The target was a DnaJ domain protein from Leptospira, possibly a single domain of it.

Target sequence: MFGTFRKKPKKKKSVSVFLEMDPETQRHLDVLGFDAPCTLEELKKRFKELIKKYHPDVNKDGLEMTQKIIASYNYLILRMS

Starting antibody Fv (sequential numbering; H: and L: mark its heavy and light chains, and target residues have no prefix): VH: EVQLVESGGGLVQPGGSLRLSCAASGFTFEFYYIHWVRQAPGKGLEWVASITTILEIPYYADSVKGRFTISADTSKNTAYLQMNSLRAEDTAVYYCARTSLFYNSDNERALDYWGQGTLVTVSS VL: DIQMTQSPSSLSASVGDRVTITCRASQDDSSTFAWYQQKPGKAPKLLIYSATRLQSGVPSRFSGSRSGTDFTLTISSLQPEDFATYYCQQASRKDRTYTFGQGTKVEIK

All structures and binding outcomes here were predicted from modelled interfaces, and none was measured.

## Mutant 1

Between the starting design and the mutant carrying H:F31H, H:Y33N, H:I54V and H:F102I, the better predicted binder was the starting design, which stood as the incumbent. Originally H:F31 lay against F47, Y73 and N74, H:I54 against F47 and K48, and H:F102 against I70, while H:Y33 hydrogen-bonded to D57. Smaller side chains may have weakened these contacts, but the mutant could not be placed reliably.

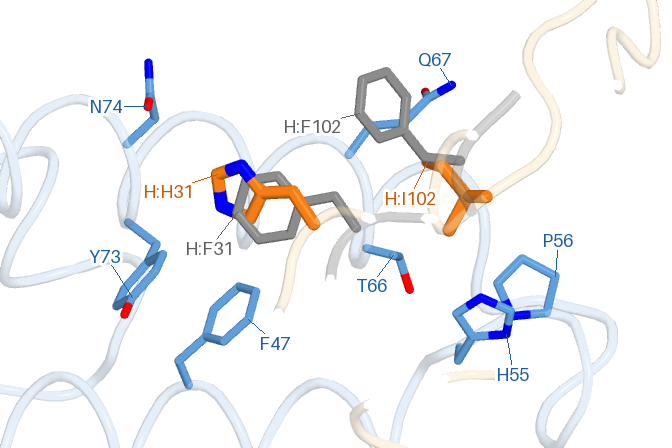
H:F102I and H:F31H are shown with F47, H55, Y73 and N74, with old side chains gray, new ones orange and target residues blue. Dashes in these pictures mark polar contacts in a single prediction; only those that persist from model to model count as bonds in the text.

## Mutant 2

For binding, H:Y33H, H:L101Q, H:F102M and H:Y103F were together predicted to be detrimental. In the incumbent, the H:L101 backbone hydrogen-bonded to H55 and H:Y103 rested on L63. Histidine may have been too short to reach D57 as H:Y33 did, though the mutant's position was too uncertain to tell.

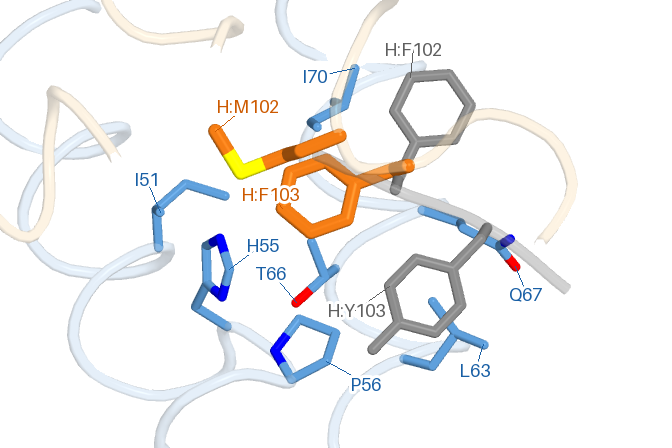
H:Y103F and H:F102M are shown with H55, L63 and I70.

## Mutant 3

Next came H:F31W, H:T52H and H:I54F, which hurt predicted binding. H:T52 had only grazed D57, while the other two residues shared F47. Larger rings could have crowded this surface, but no dependable complex emerged.

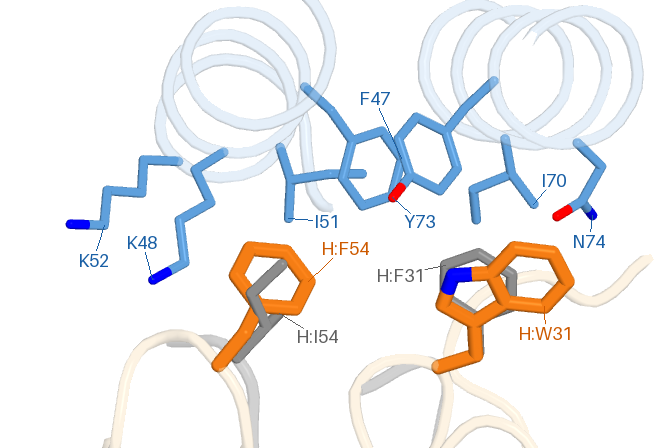
H:I54F and H:F31W, laid onto the earlier pose, are shown with F47, K48 and Y73.

## Mutant 4

Set against the mutant with H:Y33N, H:L55K and H:F102L, the incumbent was expected to bind better. H:L55 had nestled against I51, K52 and H55, where lysine would bring a positive charge close to another. Repulsion was plausible, although the mutant's contacts were unresolved.

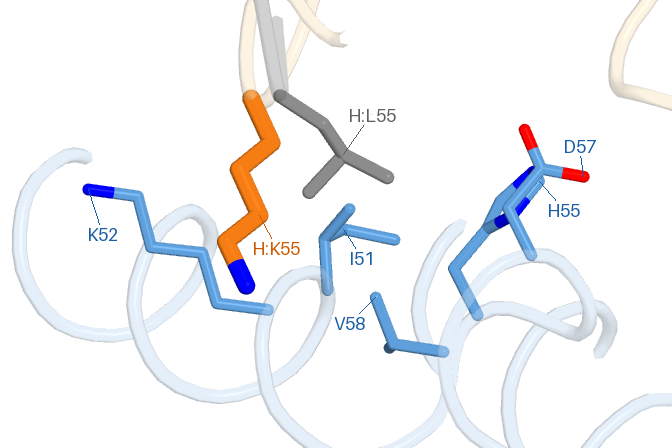
H:L55K, laid onto the earlier pose, is shown with I51, K52 and H55.

## Mutant 5

The combination of H:T28E, H:F31L, H:E56D and H:N104L was predicted to benefit binding and became the incumbent. Where asparagine had only brushed L63 and Q67, H:L104 settled against H55, L63, T66 and I70, a largely nonpolar patch suited to leucine. H:E28 made a new salt bridge with K44, and the unchanged H:E30 gained one with K48. H:L31 kept only F47, and position 56 remained unengaged. The new packing and charge pairing probably outweighed the lost contacts, though no substitution was isolated.

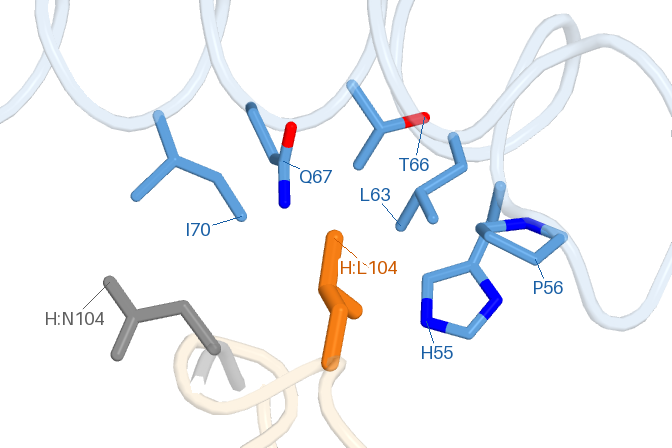
H:N104L, with the old binder laid onto the new pose, is shown with H55, L63, T66 and I70.

## Mutant 6

The next set, H:E28W, H:L55Q and H:L104R, greatly hurt predicted binding. It removed the charge that paired with K44 and put polar groups in place of leucines touching V58 and L63. Any of these could have mattered, as the mutant had no trustworthy placement.

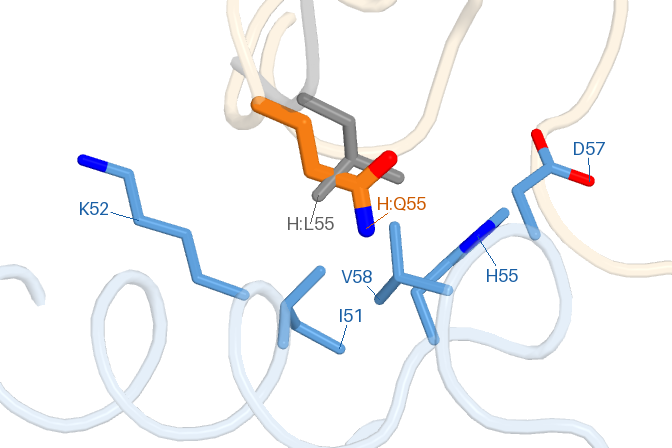
H:L55Q is shown with K52, H55, D57 and V58.

## Mutant 7

Compared with the mutant bearing H:E28P, H:I54Y and H:L104V, the incumbent was by far the better predicted binder. Proline could not form the K44 salt bridge, tyrosine added bulk beside K48 and K52, and valine perhaps fell short of the L63 patch. The binding geometry again stayed uncertain.

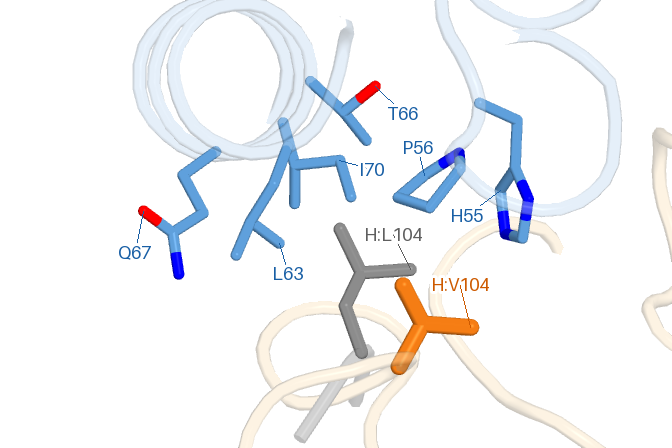
H:L104V is shown with H55, L63, T66 and I70.

## Mutant 8

In terms of computed binding, H:I54L with H:L55I was beneficial, and both were carried forward. H:L54 added I51 to the K48 and K52 contacts, perhaps because leucine branches farther from the backbone. H:I55 lost K52, D57 and V58 but retained H55. Nearby, H:Y33 gained a hydrogen bond to H55, and H:Y59 one to D57.

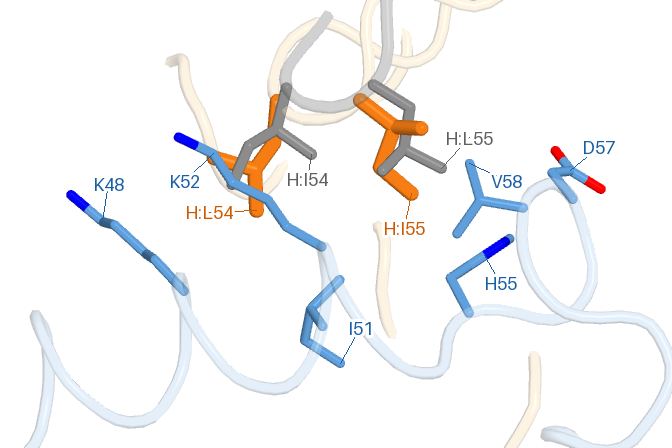
H:L55I and H:I54L are shown with K48, I51, K52 and H55.

## Mutant 9

Then came H:I55L with L:S30N, which left predicted binding about the same, so the incumbent stayed. H:L55 reached I51, K52 and V58 as well as H55, but H:Y59 lost its hydrogen bond and H:Y33 switched to D57. The light-chain position made no lasting contact either way. This near tie suggested that H:I54L had supplied the preceding gain.

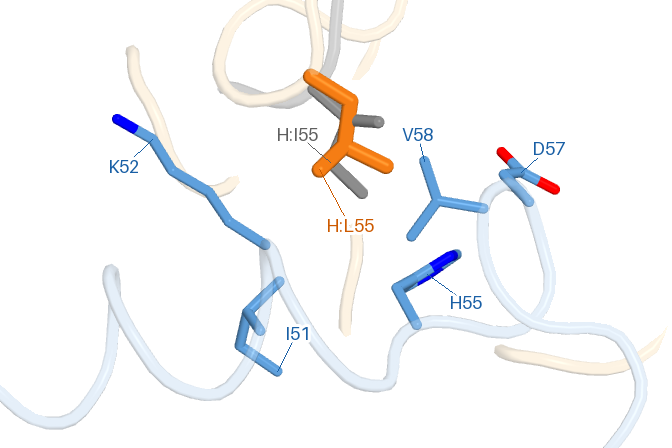
H:I55L is shown with I51, K52, H55 and V58.

## Mutant 10

Of the incumbent and the mutant with H:E30P, H:L31F and H:Y103V, the model favored the incumbent for binding. Proline abolished the H:E30 salt bridge to K48, a likely cost. H:F31 touched K48 as well as F47, apparently without compensating, and position 103 was free of the target before and after.

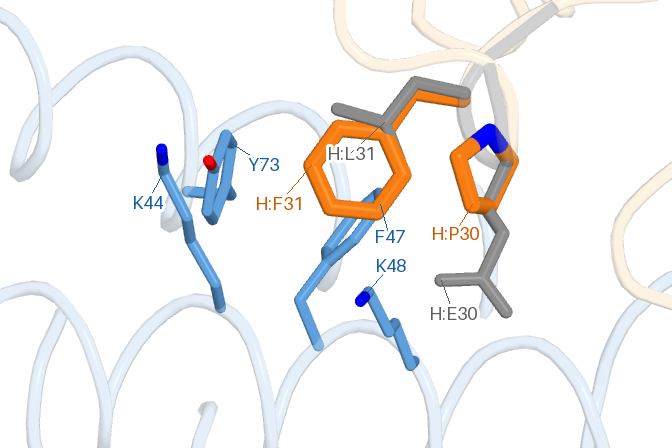
H:L31F and H:E30P are shown with F47 and K48.

## Mutant 11

For predicted binding, H:Y33R, H:L54F, H:Y59F and H:D106E were strongly detrimental. The substitutions replaced the tyrosines bonded to H55 and D57 and put a ring where leucine had fitted against I51. H:D106 had been unengaged. Without a credible complex, the cause remained open.

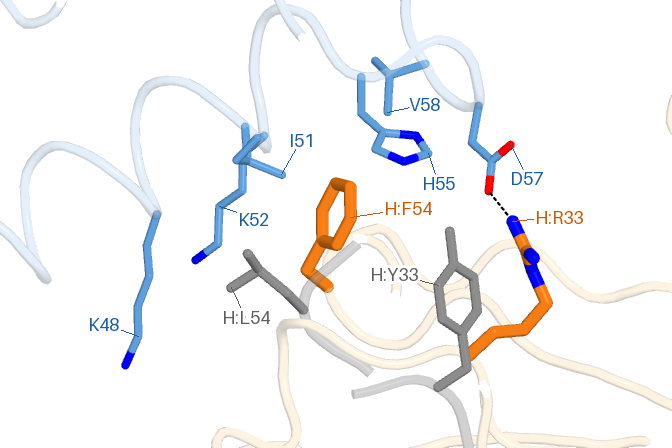
H:L54F and H:Y33R are shown with I51, K52, H55 and D57.

## Mutant 12

The next mutant combined H:E28I, H:Y33D and H:F102A, which reduced expected binding. H:I28 traded the K44 salt bridge for contact with I77 and L78, and H:E30 lost K48. H:D33 gave up the hydrogen bond to H55. Alanine, presumably too small, kept none of the contacts of H:F102 with F47, I70, Y73 and N74.

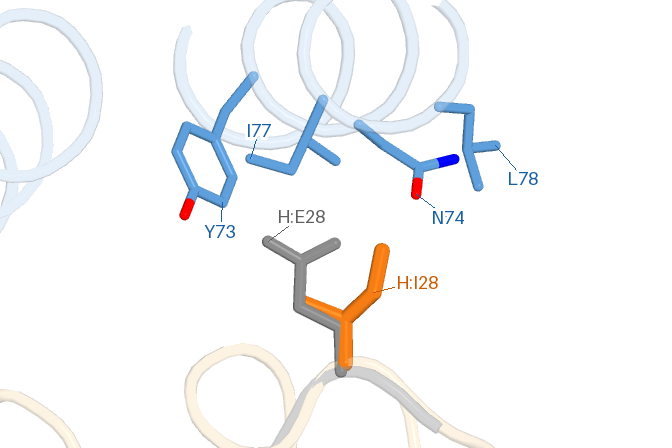
H:E28I, with the old binder laid onto the new pose, is shown with I77 and L78.

## Mutant 13

Between the incumbent and the mutant with H:I55L, H:F102L and H:N107Y, the better predicted binder was the mutant, which took over. H:L55 added V58, while H:L102 kept F47 and I70 but released Y73 and N74. Position 107 stayed clear of the target. The H:L101 backbone bonded to H55, H:L104 gained Q67, and H:Y33 replaced H:Y59 in bonding to D57. Since H:I55L had seemed neutral earlier, the other substitutions may have helped CDR-H3 seat better.

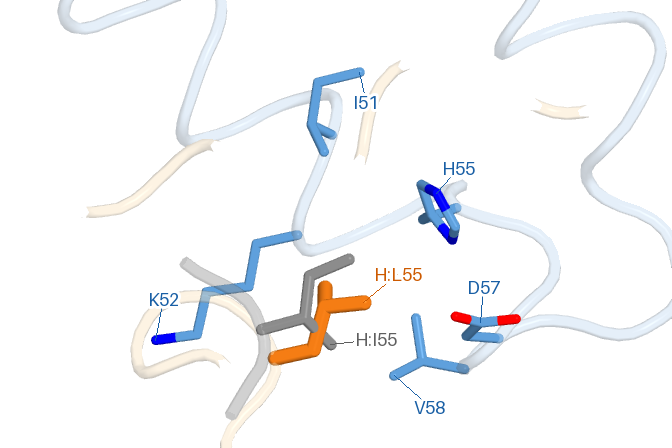
H:I55L is shown with H55 and V58.

## Mutant 14

As for binding, H:I57L, H:P58I and L:T97I were computed to be beneficial, and all were retained. H:L57 touched D57 and V58 just as isoleucine had, and the other two positions never engaged the target steadily. The contacts did not explain the gain.

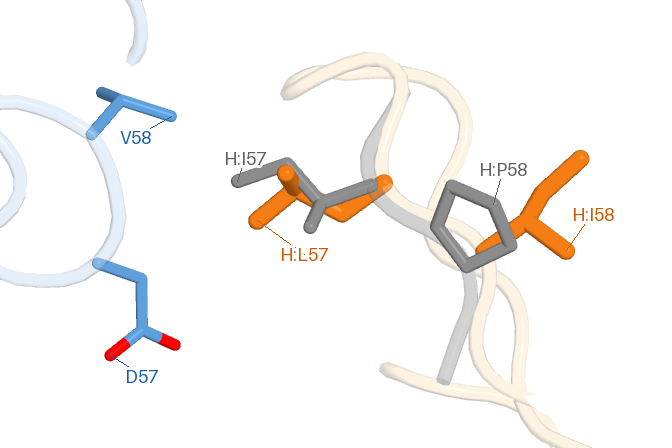
H:I57L and H:P58I are shown with D57 and V58.

## Mutant 15

Next were H:L102P, H:L104S and L:R96Q, which hurt modelled binding. H:P102 only skimmed H55 and I70, and H:S104 kept just a faint touch on Q67 from leucine's broad footprint. L:Q96 hydrogen-bonded to D57 but lacked the charge for arginine's salt bridge. Both nonpolar burial and charge pairing appeared to suffer.

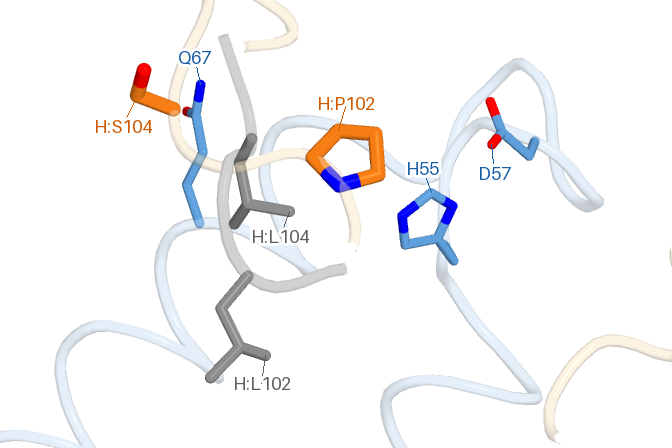
H:L104S and H:L102P, with the old binder laid onto the new pose, are shown with H55, D57 and Q67.

## Mutant 16

Of the incumbent and the mutant with H:Y103N and L:T32S, neither was predicted to bind appreciably better, and the incumbent remained. Neither position held a steady target contact before or after, which probably explained the tolerance.

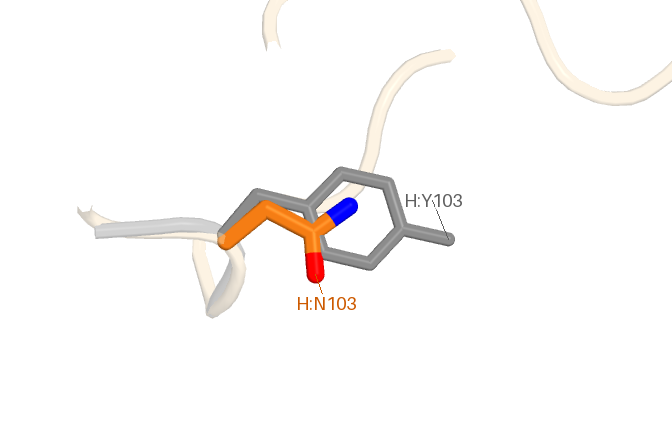
H:Y103N is shown, with no target residue close enough to draw.

## Mutant 17

For expected binding, H:L55I, H:L101W and H:L102I were highly detrimental. H:I55 lost K52, H:W101 still touched H55 but without the backbone hydrogen bond, and H:I102 left F47 and I70. The unchanged H:L104 also lost H55, P56 and L63, suggesting that the substitutions had unseated CDR-H3.

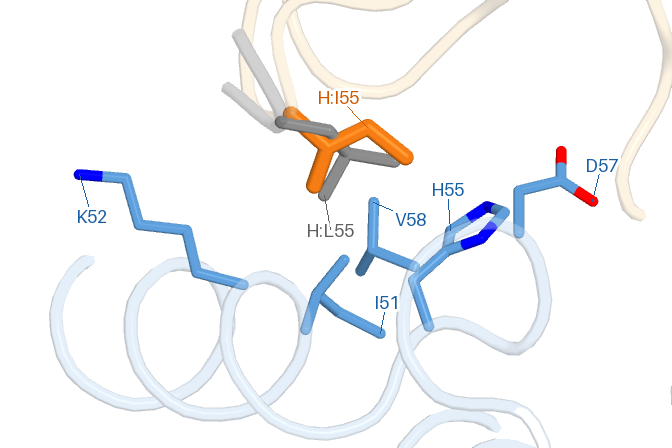
H:L55I is shown with K52, H55 and V58.

## Mutant 18

Then came H:E30Y, H:L55M, H:L102I and H:L104S, which sharply lowered predicted binding. H:M55 and H:I102 preserved their predecessors' contacts, but H:S104 abandoned the whole patch around L63. H:Y30 lay against K48 without a salt bridge, and H:E28 lost its own bridge to that lysine. These losses were the likelier causes.

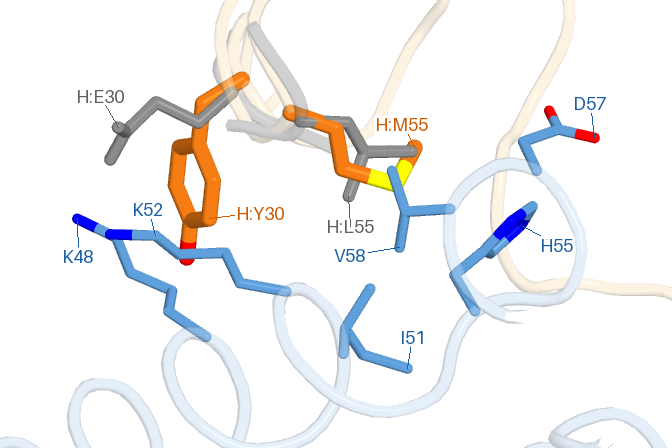
H:L55M and H:E30Y are shown with K48, K52, H55 and V58.

## What the target favored

The best design was mutant 14, which had a confidently modelled interface and was predicted to bind far better than the start.

Final sequence: VH: EVQLVESGGGLVQPGGSLRLSCAASGFEFELYYIHWVRQAPGKGLEWVASITTLLDLIYYADSVKGRFTISADTSKNTAYLQMNSLRAEDTAVYYCARTSLLYLSDYERALDYWGQGTLVTVSS VL: DIQMTQSPSSLSASVGDRVTITCRASQDDSSTFAWYQQKPGKAPKLLIYSATRLQSGVPSRFSGSRSGTDFTLTISSLQPEDFATYYCQQASRKDRIYTFGQGTKVEIK

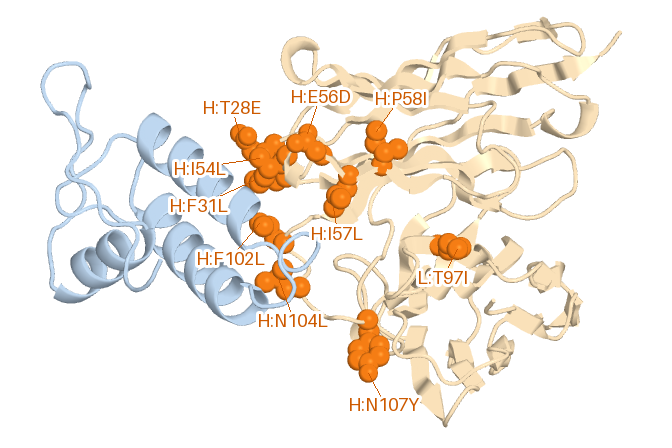
The final complex is shown with the target pale blue, the binder pale orange and side chains that differ from the start as orange spheres.

The predictions favored leucines along the target's helices: H:L104 across H55, P56, L63, T66, Q67 and I70, H:L102 on F47 and I70, H:L31 on F47, and H:L54 on K48, I51 and K52. H:L55 and H:L57 covered the loop at V58, although isoleucine could also serve at position 55.

Around this packing, they favored complementary polar groups. Acidic H:E28 and H:E30 paired with K48, and basic H:R109 and L:R96 with D57. H:Y33 hydrogen-bonded to D57, and the H:L101 backbone to H55.

Because substitutions came in groups, the cautions were inferences. The predictions argued against small or polar residues at H:104, alanine, proline or isoleucine at H:102, aromatic rings at H:54, lysine or glutamine at H:55, replacing H:Y33, and removing the charges that met the target's lysines and D57.